Interviewer: The starting design is an antibody Fv, with heavy (HC) and light (LC) chains each numbered sequentially: VH: QVQLQQSGAELVRPGTSVKISCKASGYSYTYNGIGWVKQRPGHGLEWIGDILLRNGKTNYNEKFKGKATLTADTSSSTAYMQLSSLTSEDSAVYFCATTNQFIDYWGQGTTLTVSS VL: DIQMTQSSSSFSVSLGDRTTITCKASEDLYGFLAWFQQKPGNAPRLLISGASYLQTGVPSRFSGSGSGKDYTLSITSLQTEDVATYYCQQYARLLRTFGGGTKLEIK
Its target is a VOC domain-containing protein from Actinomycetota: MKTVAEIALFTDDVAAATSFYAGLLGGTPVAEWPGGAIFAAGASKLLVHERAAAAEDGPPNEDHFAFSVADLDASCDELRAHGLSFLVEPSAFPWGRSAYLRDPDGRLVELSEESA

Predicted starting complex, target first:
Amino acid sequence: MKTVAEIALFTDDVAAATSFYAGLLGGTPVAEWPGGAIFAAGASKLLVHERAAAAEDGPPNEDHFAFSVADLDASCDELRAHGLSFLVEPSAFPWGRSAYLRDPDGRLVELSEESA
Amino acid sequence: QVQLQQSGAELVRPGTSVKISCKASGYSYTYNGIGWVKQRPGHGLEWIGDILLRNGKTNYNEKFKGKATLTADTSSSTAYMQLSSLTSEDSAVYFCATTNQFIDYWGQGTTLTVSS
Amino acid sequence: DIQMTQSSSSFSVSLGDRTTITCKASEDLYGFLAWFQQKPGNAPRLLISGASYLQTGVPSRFSGSGSGKDYTLSITSLQTEDVATYYCQQYARLLRTFGGGTKLEIK
Repeated sequence: MKTVAEIALFTDDVAAATSFYAGLLGGTPVAEWPGGAIFAAGASKLLVHERAAAAEDGPPNEDHFAFSVADLDASCDELRAHGLSFLVEPSAFPWGRSAYLRDPDGRLVELSEESA
Repeated sequence: QVQLQQSGAELVRPGTSVKISCKASGYSYTYNGIGWVKQRPGHGLEWIGDILLRNGKTNYNEKFKGKATLTADTSSSTAYMQLSSLTSEDSAVYFCATTNQFIDYWGQGTTLTVSS
Repeated sequence: DIQMTQSSSSFSVSLGDRTTITCKASEDLYGFLAWFQQKPGNAPRLLISGASYLQTGVPSRFSGSGSGKDYTLSITSLQTEDVATYYCQQYARLLRTFGGGTKLEIK
């Protein structure tokens, strides 16, 4: 079963968003850097991230959900067999392996490979 | 891919100031800032601070407040570090590096020698 | 500030041996730890992010593990090109801090 591992929220004001979610969640971020913060939200993570120009072939800077999968290539092959296509093909990124697609309403969805 | 090119070595006198440049080329969807690191023999690596490229927001290690001033020119993709009131303790190799959540790509380093 | 401690400043090891480098933090890092390799005259190179995620282009003989405050970098089958200084670095807080470094030398 795939689970929501992360919710990513992109903002023009990281400090204001970080303060808001720290108050709402009743705690400080588990990680923080000038361009963002990560909060624990139960078993999921909430990422607050500044917007930046996206690379032509990189992930968009858009609010999205990330679902964890054990085998990214196998999961993506299954989705292709059901007629889905990817905005960003399965790729290695500094944070891990991920792929991106759009839902029927155009929302960004990430599939991220579980770390061992 | 992403490359950081730093300005050349500096030989300067005590009490003066120096400005080191760091020009980014190539895009990485994983970074939104430039961090600066000092390395002296026997002192390892020491974080100076960082600057967000989009809005110029800085975060400094308290040890370097008043010593280092970080700026950026987004139009030329160039970050700058000015070191003021130089002493022999400022003689070191200074690196710039791309940042987002973590440090990724590093410049080649700029050797600063402060001598009378 | 999060203090990062690498208990050994240097090791002498034989080619082909397995070695481990340890890093201890003064607070939980939640896995927000990186390992860097630095050879003399060069800038550091990112080897591992997220405690265990091997960066593209880094040989598979490198691996990272750990959680909480305690982290390790392992090198199996040590090669001559692995002679370098290795630094851990935490990125859980705005103020990044580095371990003191561990220098590997070949016997």
How does it sit?

Designer: It has no reliable placement on the target. All structures and binding effects here come from computer prediction, not measurement.

Interviewer: What does the first trial, LC Tyr91Ala in CDR-L3, do?

Designer: The tyrosine's contacts are unknown, but replacing it raises predicted affinity, setting a new baseline. Alanine only grazes target Ala31 and Glu32, so removing bulk probably lets the antibody settle.

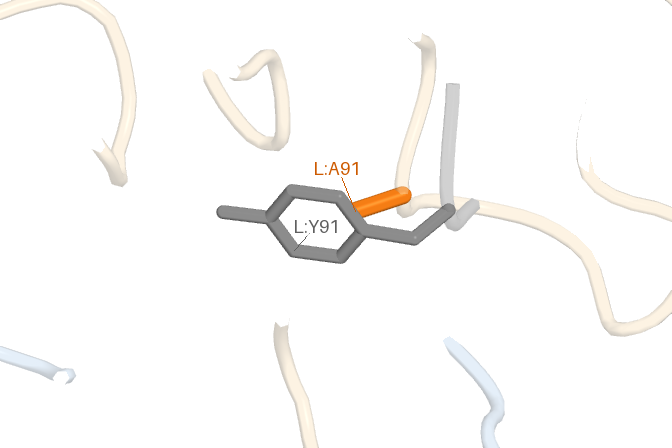
LC Tyr91Ala, with no target residue near enough to draw; close-ups show old side chains gray, new ones orange and target residues blue. These views use one predicted model apiece and draw its polar contacts as dashes; only those that persist from model to model count as bonds in the text.

Interviewer: And LC Ser49Asp with LC Tyr53Arg?

Designer: Framework Ser49 hydrogen-bonds to target Pro94's backbone, while Tyr53 lies against target Trp95, Gly96 and Arg97. The pair is predicted to be damaging, and the placement becomes uncertain. Charges may suit this patch poorly.

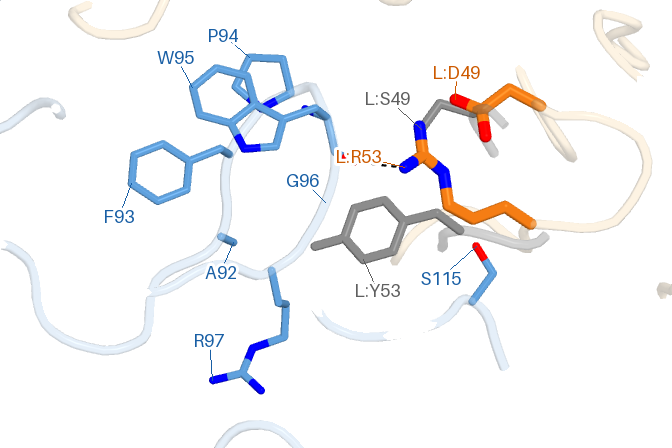
LC Ser49Asp and Tyr53Arg, with target residues including Pro94, Trp95 and Arg97.

Interviewer: What about HC Gly33Ala with LC Leu94Ile?

Designer: Gly33 has no consistent contact; Leu94 rests on target Glu32, Trp33 and Pro34. This is a better predicted binder, and both replacements stay. Ile94 keeps the first two contacts, Ala33 takes up Pro34, and HC Phe102 reaches target Pro94 and Trp95. Improved nonpolar packing may explain it.

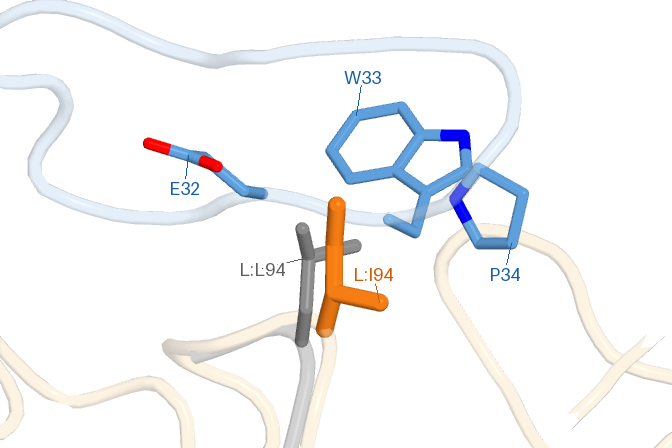
LC Leu94Ile beside target Glu32, Trp33 and Pro34.

Interviewer: HC Asn32Leu with LC Ser49Tyr?

Designer: Asn32 skims target Gly35, His49 and Glu50, and Ser49 has its backbone bond. Predicted affinity is far lower, with no dependable pose. Either larger side chain could crowd a polar contact.

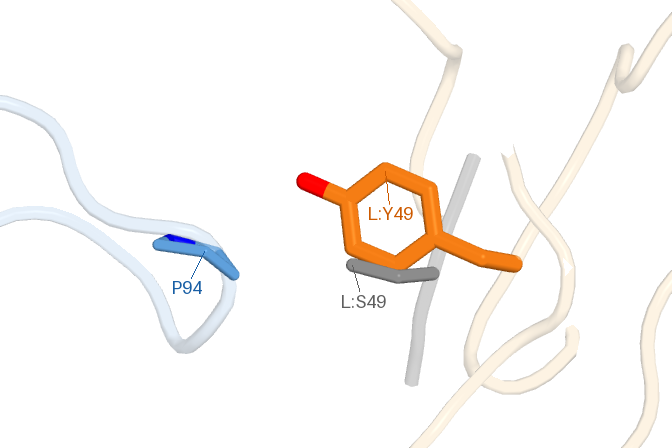
LC Ser49Tyr beside target Pro94.

Interviewer: Suppose HC Gln101Pro joins LC Phe32Gly, Ser49Asn and Arg93Lys?

Designer: Gln101 leans on target Trp33, Phe32 covers target Val30, Ala31 and Ile38, Ser49 bonds to Pro94, and Arg93 brushes target residues 29 to 32. The result is a much poorer predicted binder, without a settled position. Losing the aromatic ring is one plausible cause among several.

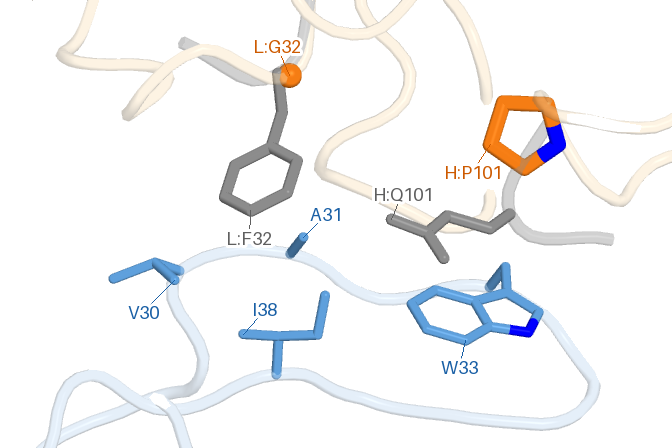
HC Gln101Pro and LC Phe32Gly, laid onto the earlier pose, with target Val30, Ala31, Trp33 and Ile38.

Interviewer: How do HC Phe102Glu and LC Gln55Phe fare?

Designer: Phe102 packs against target Pro94 and Trp95, and Gln55 hydrogen-bonds to Pro94's backbone. Together the replacements are predicted to be severely damaging. No clear pose survives, perhaps because charge meets nonpolar rings while a hydrogen-bond donor disappears.

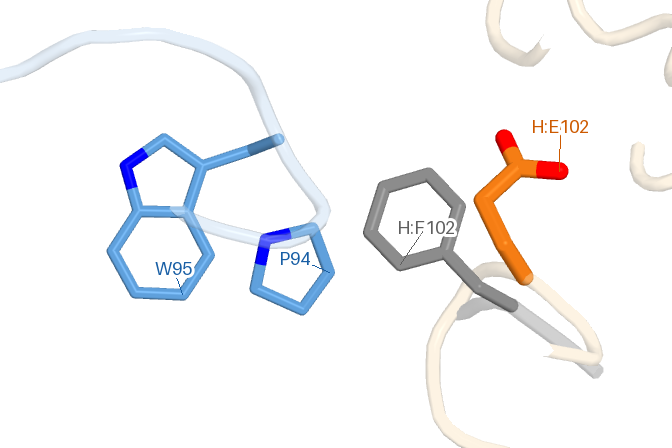
HC Phe102Glu beside target Pro94 and Trp95.

Interviewer: And HC Leu52Lys alone, in CDR-H2?

Designer: Leucine sits against target Pro34. Predicted affinity is about the same, so the baseline stands. Lysine keeps that packing and adds a salt bridge to target Glu50, whose benefit may be offset by shedding water.

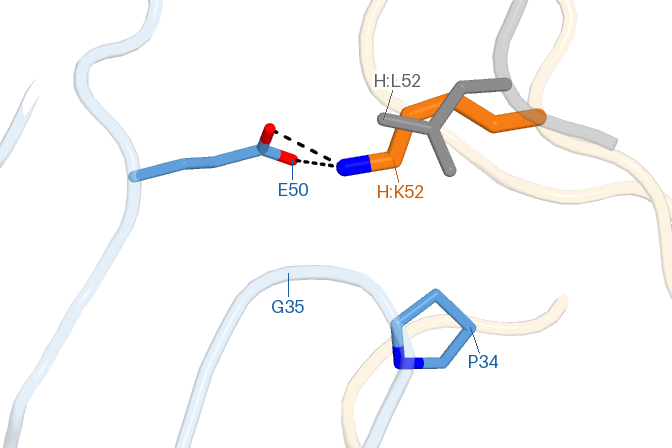
HC Leu52Lys with target Pro34, Gly35 and Glu50.

Interviewer: What does HC Asn100Gly do in CDR-H3?

Designer: Asparagine only grazes target Trp33. The replacement is predicted to be advantageous and is kept. Glycine grazes it too, so contacts don't explain the gain; loop flexibility might.

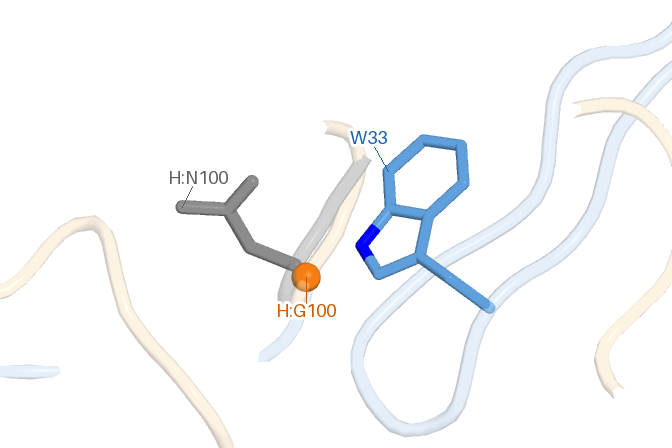
HC Asn100Gly beside target Trp33.

Interviewer: HC Asp50His?

Designer: Aspartate lightly touches target Pro34. Predicted affinity is lower with histidine, although it packs against that proline. The contacts leave the loss unexplained.

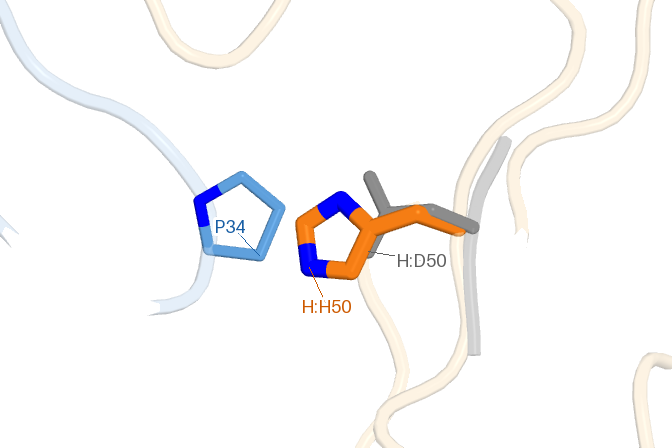
HC Asp50His beside target Pro34.

Interviewer: What of HC Asp50Ile with LC Leu29Phe and Thr56Ile?

Designer: The originals make glancing contact with target Pro34, Val30 and Ala92, respectively. This is a far poorer predicted binder, with no trustworthy placement. Lightly contacting residues may still shape the antibody's loops.

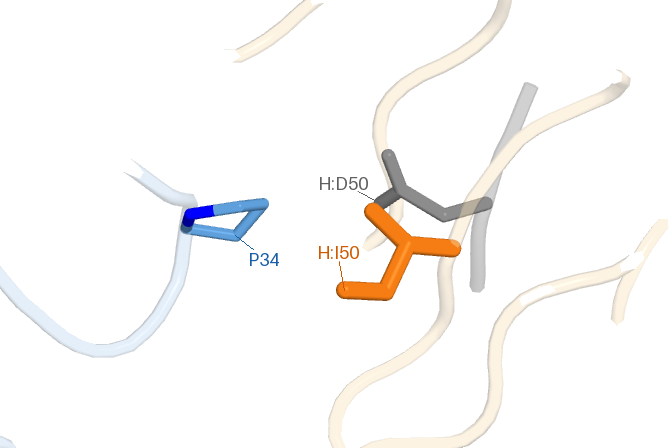
HC Asp50Ile beside target Pro34.

Interviewer: And HC Gly100Asp?

Designer: Glycine just reaches target Trp33. Aspartate is predicted to be tolerated, without gain, so glycine stays. It hydrogen-bonds to target Trp33 and His49, but HC Phe102 loses its packing on Pro94 and Trp95, so gains and losses may cancel.

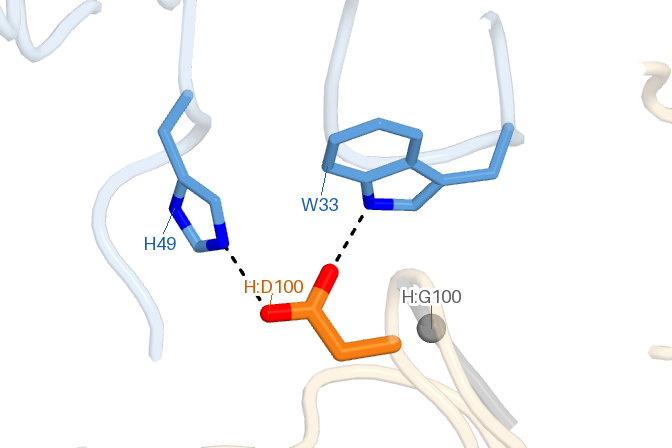
HC Gly100Asp with target Trp33 and His49.

Interviewer: What happens with HC Leu52Lys, Thr99Val and Asp104Val, plus LC Tyr53Asn?

Designer: Leu52 packs on target Pro34, Thr99 has no consistent partner, Asp104 skims target Pro94, and Tyr53 lies on target Trp95 and Gly96. Predicted affinity is higher, and all four enter the baseline. Lys52 bridges to Glu50 and bonds to Pro34's backbone, Val99 packs on Pro34, and Val104 still skims Pro94. Asn53 bonds to the backbones of Pro94 and Trp95, while LC Gln55 loses its bond. Lysine alone was neutral earlier, so the others probably contribute.

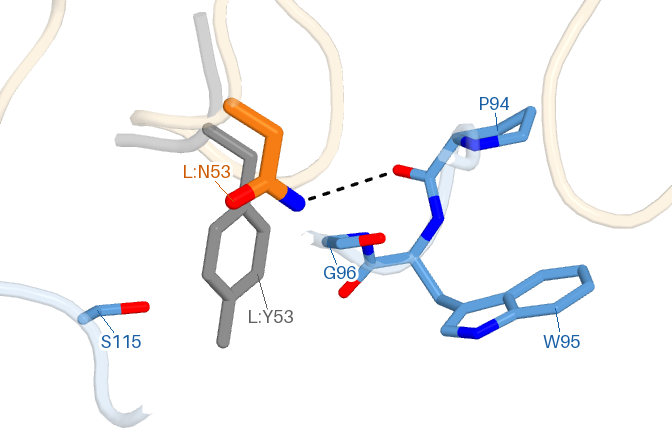
LC Tyr53Asn with target Pro94, Trp95, Gly96 and Ser115.

Interviewer: HC Gly100Arg and Phe102Lys with LC Phe32Leu?

Designer: Gly100 grazes target Trp33, Phe102 rests on target Pro94, and Phe32 covers target Val30, Ala31 and Ile38. Predicted affinity is much lower, and the pose is uncertain. Lost aromatic packing or added positive charge could be responsible.

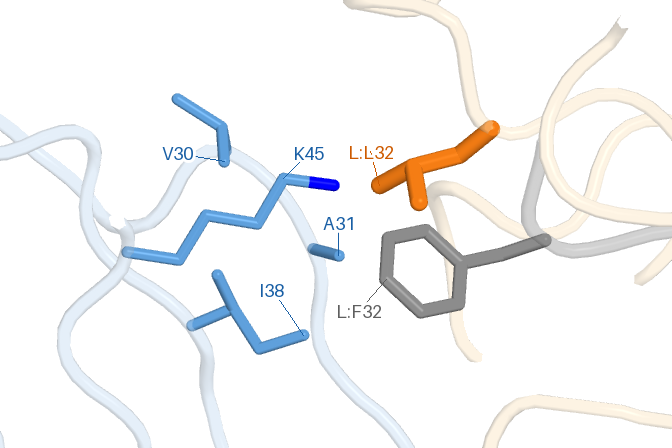
LC Phe32Leu with target Val30, Ala31, Ile38 and Lys45.

Interviewer: How about HC Ser28Ala, Tyr29Arg, Asn32His and Lys52Arg?

Designer: Ser28 brushes target Ala55 and Asp57, and Tyr29 spans target Asp57 to Pro59, Phe93 and Trp95. Asn32 bonds to target Trp33, while Lys52 holds Pro34 and Glu50. The set is predicted to be damaging. Arg52 keeps the polar links, but Ala28 and His32 lack steady contacts and Arg29 only skims target Ala53 to Ala55. Weakened CDR-H1 contact is the likely cost.

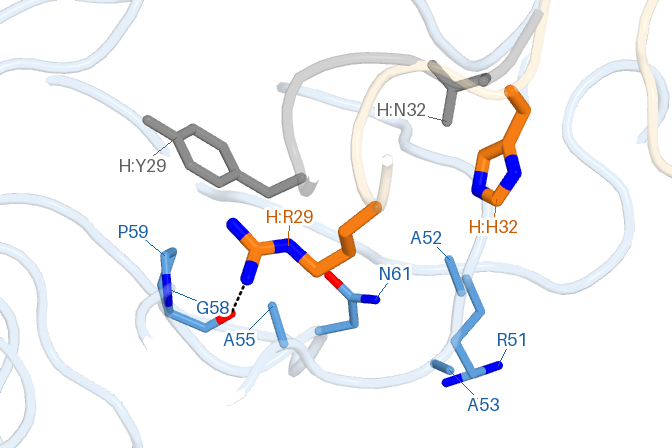
HC Tyr29Arg and Asn32His, with target residues including Ala53, Ala55, Gly58 and Pro59.

Interviewer: And HC Tyr31Met, Asn32Asp and Arg54Lys?

Designer: Tyr31 has no steady partner, Asn32 bonds to target Trp33 and rests on Gly35, and Arg54 pairs with target Glu50. This gives a better predicted binder, and all three are kept. Met31 stays free, Lys54 preserves the salt bridge, and Asp32 adds a bond to target His49 and packing on Trp33. Those additions may help, though no trial isolates them.

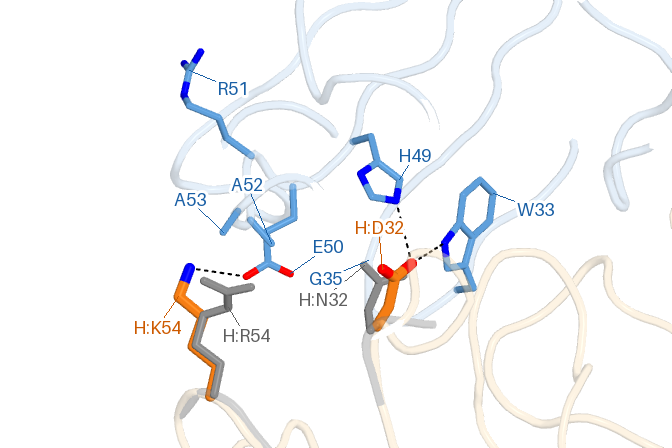
HC Asn32Asp and Arg54Lys, with target residues including Trp33, His49 and Glu50.

Interviewer: Which design is best overall?

Designer: That last one, with a confident modelled interface and far higher predicted affinity than the start: VH: QVQLQQSGAELVRPGTSVKISCKASGYSYTMDAIGWVKQRPGHGLEWIGDIKLKNGKTNYNEKFKGKATLTADTSSSTAYMQLSSLTSEDSAVYFCATVGQFIVYWGQGTTLTVSS VL: DIQMTQSSSSFSVSLGDRTTITCKASEDLYGFLAWFQQKPGNAPRLLISGASNLQTGVPSRFSGSGSGKDYTLSITSLQTEDVATYYCQQAARILRTFGGGTKLEIK

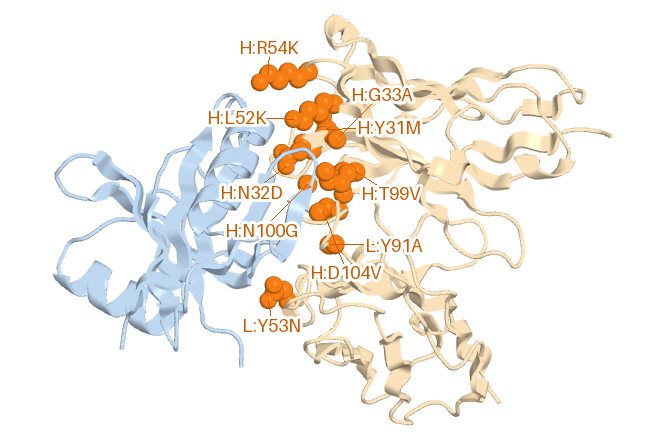
The final complex, with target pale blue, binder pale orange and side chains differing from the start as orange spheres.

Interviewer: What does this target want from a binder?

Designer: Along the target's strand from Val30 to Trp33, the predictions favor aromatic packing from LC Tyr30 and Phe32, backbone bonds from LC residues 92 to 94, and a small side chain at LC 91. Target Trp33 and His49 suit a short hydrogen-bond acceptor, HC Asp32, with HC Gln101 also against Trp33. Target Pro34 takes compact nonpolar HC Ala33 and Val99, and Glu50 takes positive charges at HC 52 and 54. Around target Pro94 and Trp95, they favor rings at HC 29 and 102 and small hydrogen-bond donors at LC 49 and 53.

They disfavor histidine at HC 50. Replacing LC Ser49 or the aromatics at LC 32, HC 29 and HC 102 also looks risky, though that evidence comes only from combined replacements.